# Side-chain swaps in a minibinder against a clostridial transcriptional regulator

The surface this binder covers is mostly helical, formed by the two ends of the target's chain. Isoleucines and aromatic rings share it with lysines and acidic residues. The target is an anaerobic benzoate catabolism transcriptional regulator from Clostridia, possibly just one domain of it.

Target sequence: MEYFEILGIIVCEMRKEKKMSRKTLAMETGYSSTQIGRLERGKIKNPAYKMIAEIENVLDINMRSEIENFANKSDDKIAGIYKN

Starting binder, 66 residues: SSYEEKKASLRRTIRSTRSKIAMVERMIRNGNDTAEMRQALLQLKIKLQLAKMKLEQVLEAEAAAQ

This is the structural model for those sequences.
């Protein structure tokens, strides 16, 4: 799993958490819905730093912090599995 | 905290996370294929990659300090 794939996953998760459509995110960042979709699916292997920064601004997130937060949620889910 | 402590902690996290990934993959193969289980697997794979990247950073910092 490459870092650009992780970026796409987190963009998708944070956008959904904020109840924002891909069209709205595209409109607010100035990118096309197609470009946002490709980013989210990990099809942009070298996303421009500027693209990620605009997404962070529109979603009001820190990308590094949200990646770590998402990864750490596994601890709660795994604890639930072991309680079976 | 020394480089040795950081390396040991990260190696434990990598080993533990790999074990949890294998367990979740087995559960999915055995029919427990739910959206929640797939999200747990995704979160674990990201956690593994972050831990590997942090370990590489520690190894690079240690080498530069010698």
């Amino acid at each position: 799993m490459e870092y650009f794939e992780i970026l796409g996953i987190i963009v998708c998760e944070m956008r959904k958490e904020k109840k924002m459509s891909r069209k709205t995110l595209a409109m607010e960042t100035g990118y096309s819905s197609t470009q946002i979709g490709r980013l989210e699916r990990g099809k942009i292997k070298n996303p421009a730093y500027k693209m990620i920064a605009e997404i962070e601004n529109v979603l009001d997130i820190n990308m590094r912090s949200e990646i770590e937060n998402f990864a750490n949620k596994s601890d709660d889910k795994i604890a639930g599995i072991y309680k079976n | 905290s020394s480089y040795e402590e950081k390396k040991a902690s990260l190696r434990r996290t990598i080993r533990s996370t790999r074990s949890k990934i294998a367990m979740v993959e087995r559960m999915i193969r055995n029919g427990n294929d739910t959206a929640e289980m797939r999200q747990a697997l995704l979160q674990l794979k990201i956690k593994l990659q972050l831990a590997k990247m942090k370990l590489e950073q520690v190894l690079e910092a240690e080498a530069a300090a010698q």

The binder's second helix runs across the target from M1 and Y3 to K77 and I78, while its first helix reaches the target's I78, I81 and Y82. All structures and binding outcomes here are computational estimates, and none has been measured. Each variant makes one or two swaps in the binder and is compared with the baseline, the best design up to that point.

1. K47H is likely to be highly detrimental to binding, relative to the baseline. The binder's K47, on the second helix, forms a salt bridge with the target's D75, and with histidine there the complex cannot be modelled reliably. A shorter, mostly uncharged side chain probably cannot sustain that pairing.

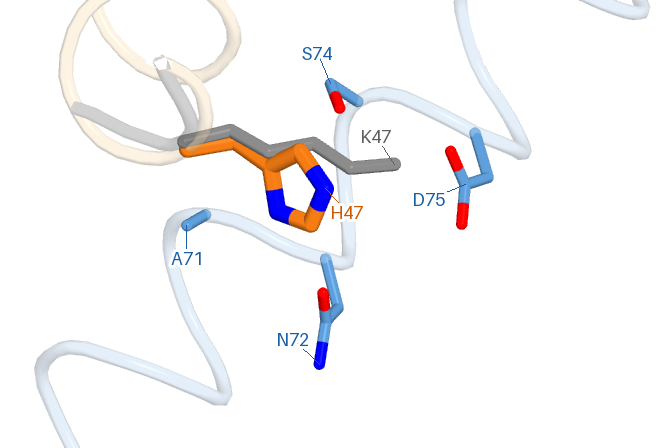
K47H laid onto the baseline pose near the target's A71, S74 and D75, with the old side chain gray, the new one orange and target residues blue. Each close-up shows one of several predicted models, with close polar atoms joined by dashes; the description keeps to bonds found in a majority of the models.

2. Once V24F+Q39F is made, the binder is predicted to grip more loosely than the baseline. On the first helix, F24 meets the target's I78 and I81, where valine only grazed I78. On the second, F39 trades a hydrogen bond to the target's K77 for contact with E13 and F70. The binder's M27, L42 and I46 each lose a contact, so the rings may be crowding their neighbors.

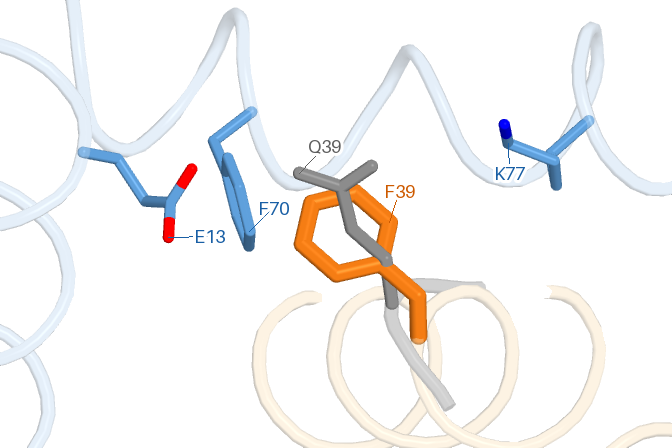
Q39F with the target's E13, F70 and K77.

3. The predicted effect of K20N on binding is a large improvement, and it becomes the baseline. Both side chains lie against the target's I78 from the first helix, and the binder's Q43 gains a hydrogen bond to the target's K77. That hardly explains so large a change, though a long, positively charged side chain may be awkward beside this hydrophobic patch.

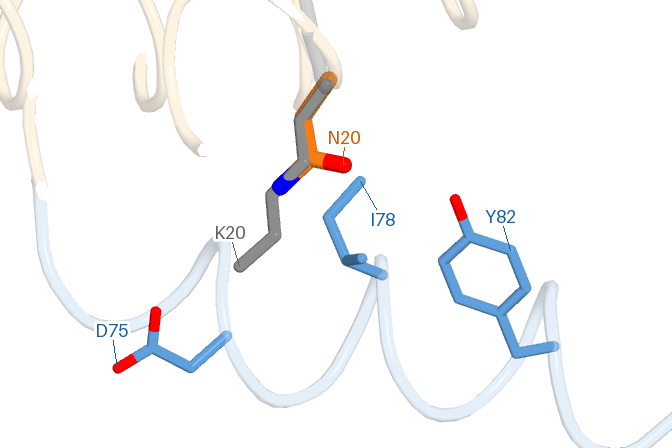
K20N with the target's D75, I78 and Y82.

4. Relative to the baseline, Q39E makes the predicted interaction much weaker. Glutamine hydrogen-bonds to the target's K77, so an acid might seem a natural fit, yet no dependable binding arrangement emerges. The target's E13 is also close and may repel the new charge.

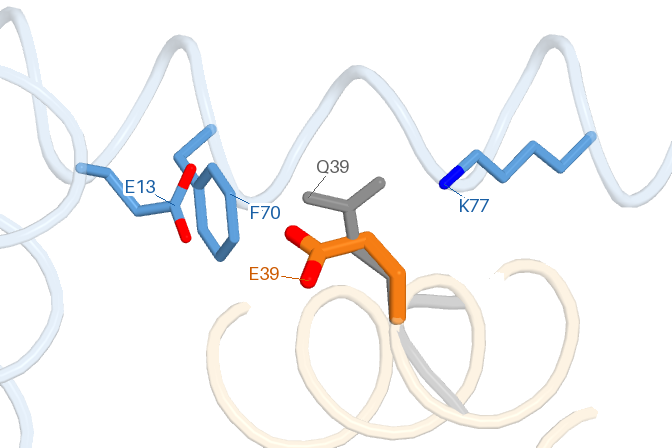
Q39E laid onto the baseline pose, with the target's E13, F70 and K77.

5. The short version for N20D: likely no change in binding. Aspartate keeps the contact with the target's I78 and adds a hydrogen bond to Y82. A short polar residue seems to serve here whether neutral or acidic, and the baseline keeps N20.

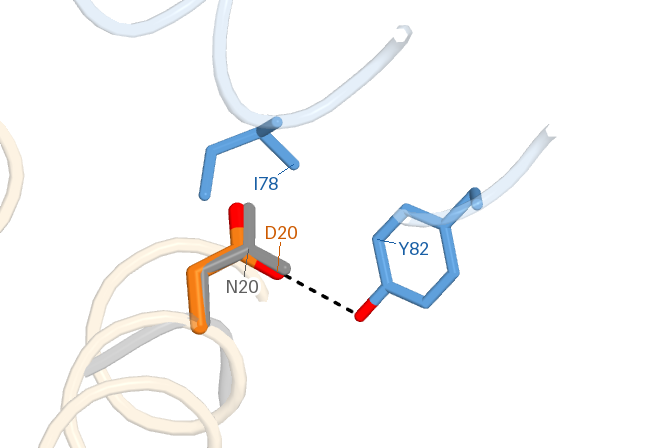
N20D with the target's I78 and Y82.

6. Introduced into this binder, A40K+K47H is a major predicted setback. Lysine replaces an alanine resting against the target's K77, histidine again replaces the partner of the target's D75, and the model finds no convincing complex. K47H did this alone earlier, so we learn little about A40K.

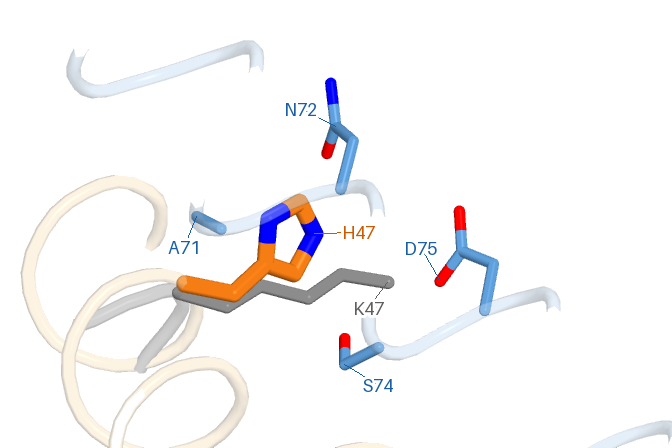
K47H laid onto the baseline pose, with the target's A71, N72, S74 and D75.

7. Q43A+Q49E is likely to be detrimental to binding. In the middle of the second helix, alanine still touches the target's F70 and S74 but loses K73 and the hydrogen bond to K77. The binder's Q39 loses its bond to K77 too. E49 keeps the target's I6 and adds M1, which makes the shortening at 43 the likelier cause.

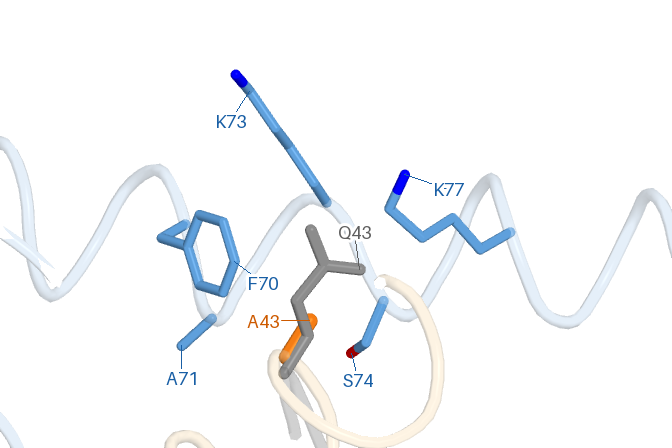
Q43A with the target's F70, K73, S74 and K77.

8. With E36A+L42A, the binder is expected to hold on far more loosely. Position 36 only brushes the target's K77 before and after. The binder's L42, however, sits against the target's I9 and F70, and alanine scarcely reaches F70. Lost hydrophobic contact is the probable cost, and the binder's Q43 and M53 also lose contacts with the target's K77 and Y3, respectively.

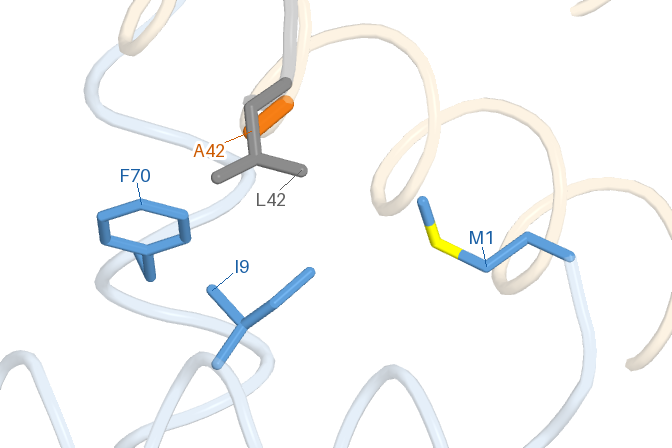
L42A with the target's M1, I9 and F70.

9. The computed effect of Q43Y+L44Q is a steep reduction in binding. The baseline's Q43 lies among the target's F70, K73, S74 and K77, with L44 against S74 and I78. The variant has no trustworthy docked structure. A bulky ring at 43, a polar group facing isoleucine, or both could be responsible.

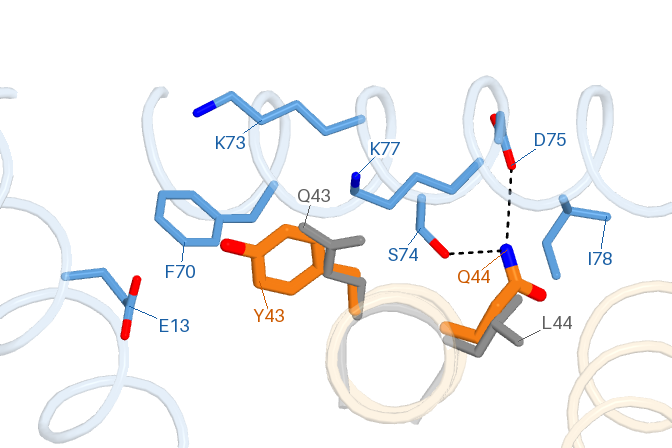
Q43Y+L44Q with the target's F70, K73, S74, K77 and I78.

10. I46Y makes the predicted interaction far weaker than the baseline's. The binder's I46 nestles among the target's I6, I9, F70 and A71, at the center of the interface. With tyrosine, the binder cannot be placed with any certainty, probably because the ring is too large for this hollow.

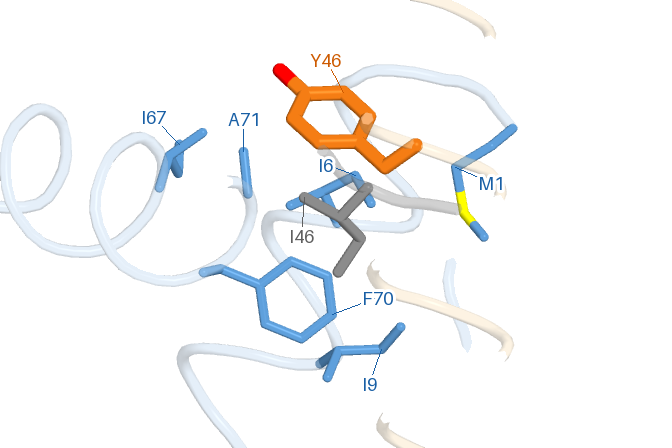
I46Y with the target's I6, I9, F70 and A71.

11. In short, I46N means likely much worse binding. Again no reliable complex forms in the model. Asparagine is small enough, but its amide would face the target's I6, I9 and F70, which suggests that the site needs a nonpolar side chain as well as a fitting one.

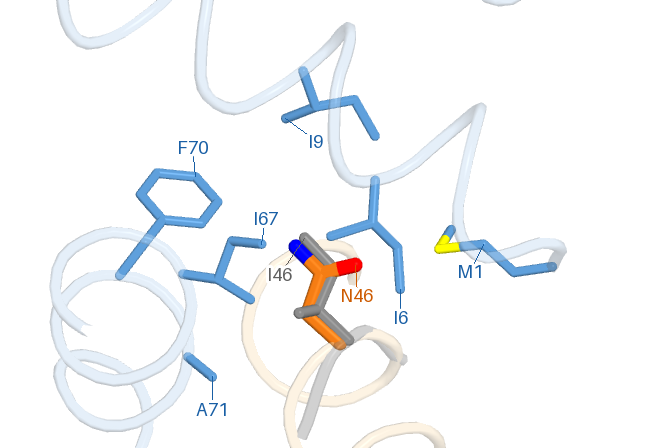
I46N laid onto the baseline pose, with the target's I6, I9, F70 and A71.

12. N32Q+I46V is a predicted improvement for binding, and both swaps enter the baseline. Position 32 is in a loop and has no lasting target contact either way. Valine keeps the target's I6 and F70 while giving up I9 and A71. The binder's K47 now reaches A71, and its Q39 hydrogen-bonds to the target's E13, while both Q39 and Q43 lose their bonds to K77. A smaller hydrophobic residue may let the helix settle better, though neither swap is tested alone.

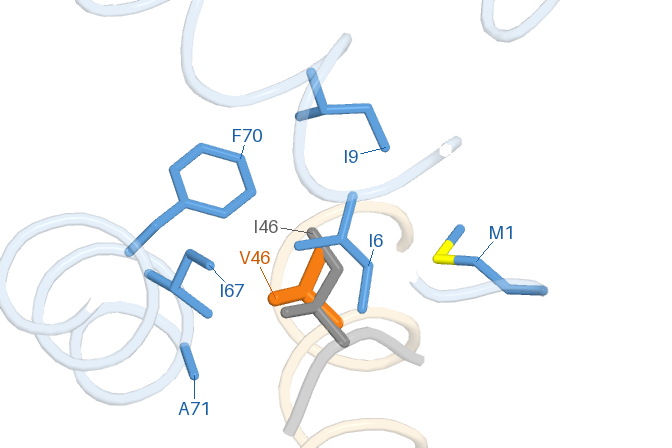
I46V with the target's I6, I9, F70 and A71.

13. Q43D+L44E is likely to be severely detrimental to binding. The binder adopts a different pose in which neither position stays in contact with the target, so their hold on the target's F70, K73, S74 and I78 is gone. An acid is plausibly a poor replacement for leucine against I78, and aspartate may be too short at 43.

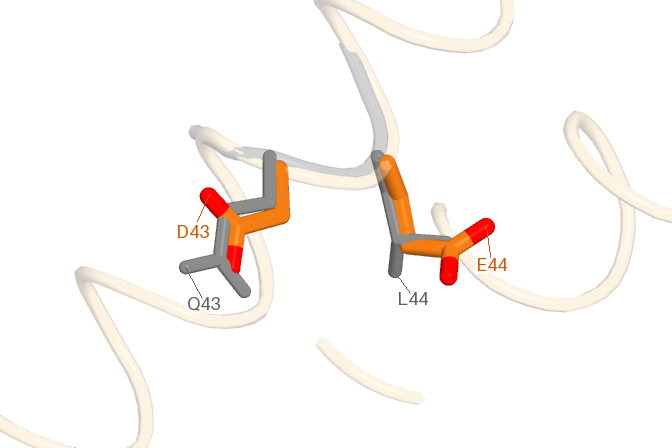
Q43D+L44E with the old binder laid onto the new pose, and no target residue close enough to draw.

14. After E36D+L42Y, the binder is predicted to grip less tightly than the baseline. D36 turns a simple contact with the target's K77 into a salt bridge, and Y42 touches the target's I9 and F70 just as leucine does. These contacts do not explain the decline.

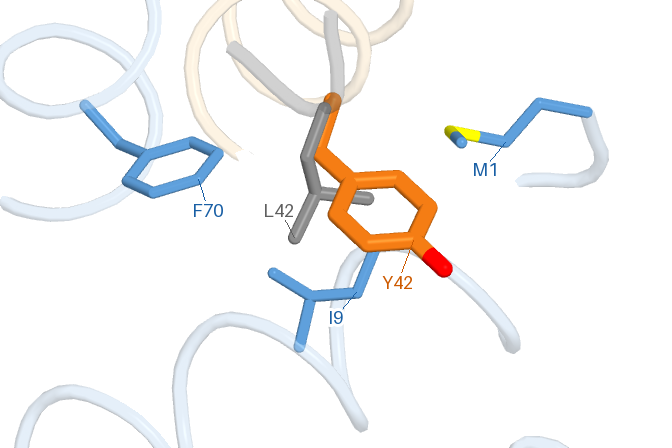
L42Y with the target's M1, I9 and F70.

15. The predicted effect of K45E+Q57E is neutral, so the baseline stands. Position 45 touches the target's M1 with either charge, and E57 only skims the target's R64, where glutamine had no lasting contact. Both appear to be tolerant sites on the rim.

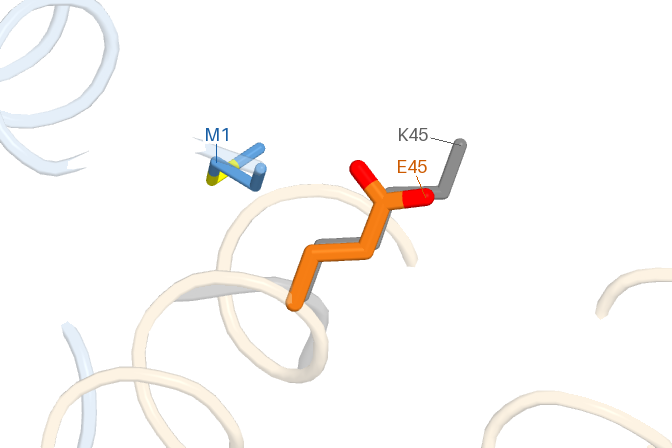
K45E with the target's M1.

16. Relative to the baseline, L44F makes the modelled interaction weaker. Phenylalanine keeps the target's S74 and I78 and adds I81, but the binder's N20 leaves I78 and hydrogen-bonds to the target's Y82. The larger ring may disturb how the two binder helices share this patch.

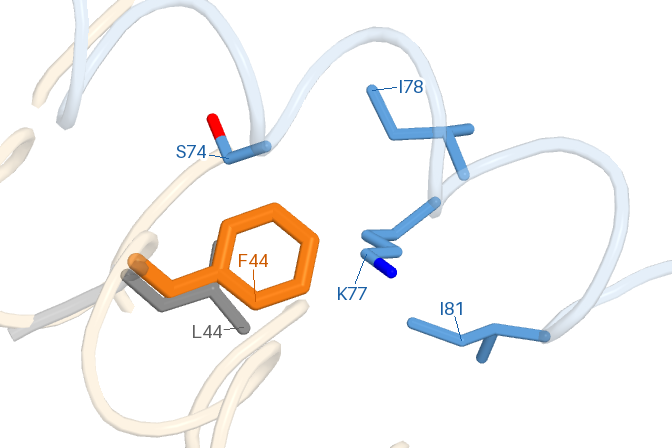
L44F with the target's S74, K77, I78 and I81.

17. The short version for A40L+Q43E: likely better binding, and the pair joins the baseline. Where alanine touched only the target's K77, leucine also covers S74 and I78. E43 keeps the target's F70 and K73, leaves S74 and forms a salt bridge with K77. The binder's N20 also gains a hydrogen bond to the target's Y82. Added hydrophobic coverage and charge pairing could each contribute.

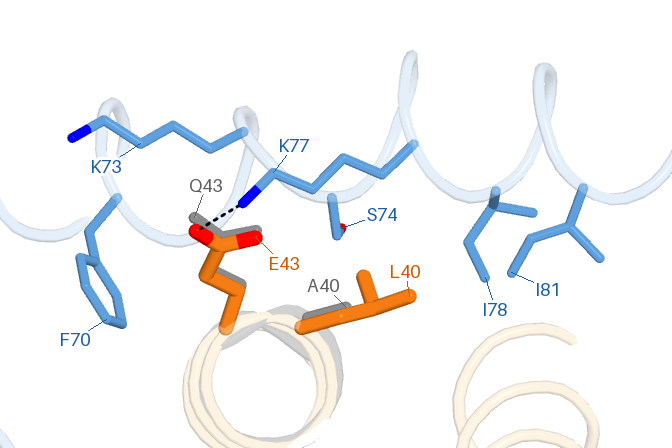
A40L+Q43E with the target's F70, K73, S74, K77 and I78.

18. Introduced into this binder, K45L+V46P is a large predicted setback. The pose changes: position 45 moves from the target's M1 to R64 and I67, and position 46 leaves F70 to lie against Y3, I6, L7 and I67. Proline lacks the backbone hydrogen that a helix needs, so it may distort the main binding helix.

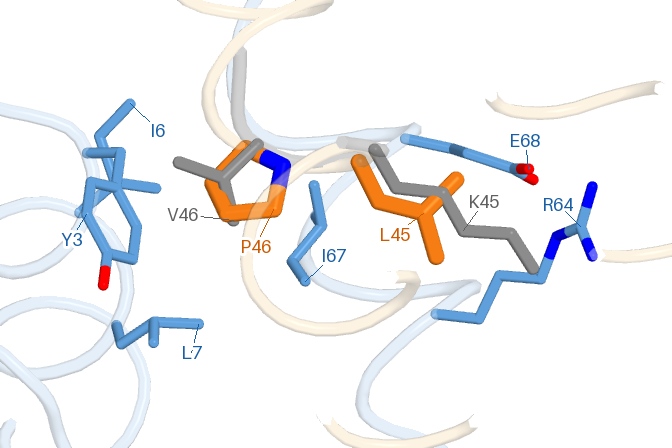
K45L+V46P with the old binder laid onto the new pose, near the target's Y3, I6, L7, R64 and I67.

The best design is variant 17, which carries K20N+N32Q+A40L+Q43E+I46V. Its interface is modelled with confidence, and it is predicted to bind far better than the starting design.

Final binder: SSYEEKKASLRRTIRSTRSNIAMVERMIRNGQDTAEMRQLLLELKVKLQLAKMKLEQVLEAEAAAQ

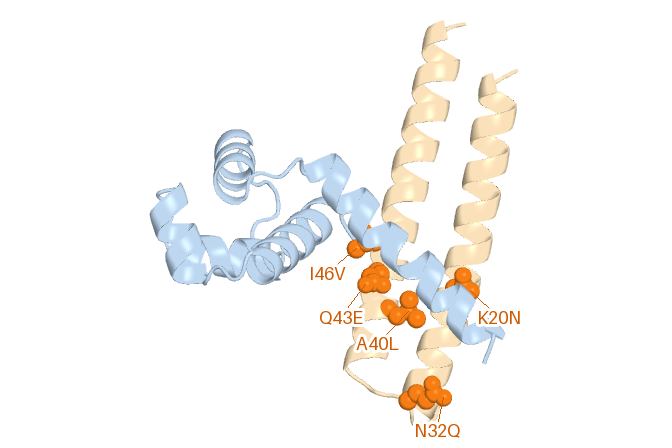
The whole final complex, with the target pale blue, the binder pale orange and side chains that differ from the start as orange spheres.

For this target, the predictions favor a binder helix with medium-sized aliphatic side chains: valine at 46 and leucine at 42 against the target's I6, I9 and F70, and leucines at 40 and 44 against S74 and I78. The binder's M23, M27, L50 and M53 extend that surface, though they were never varied.

Around this core, the predictions favor lysine at 47 for the target's D75, neutral glutamine at 39 near E13, and a short polar residue at 20 beside I78 and Y82. The best design also pairs its E43 with the target's K77, and its untested K54 with E68.

The clearest things to avoid are tyrosine or asparagine at 46, histidine at 47, glutamate at 39 and phenylalanine at 44. Paired swaps also caution against shrinking 42 or 43, making 44 polar, and placing proline in the helix. Every variant that adds a phenylalanine or tyrosine is predicted to bind worse, even when it makes new contacts.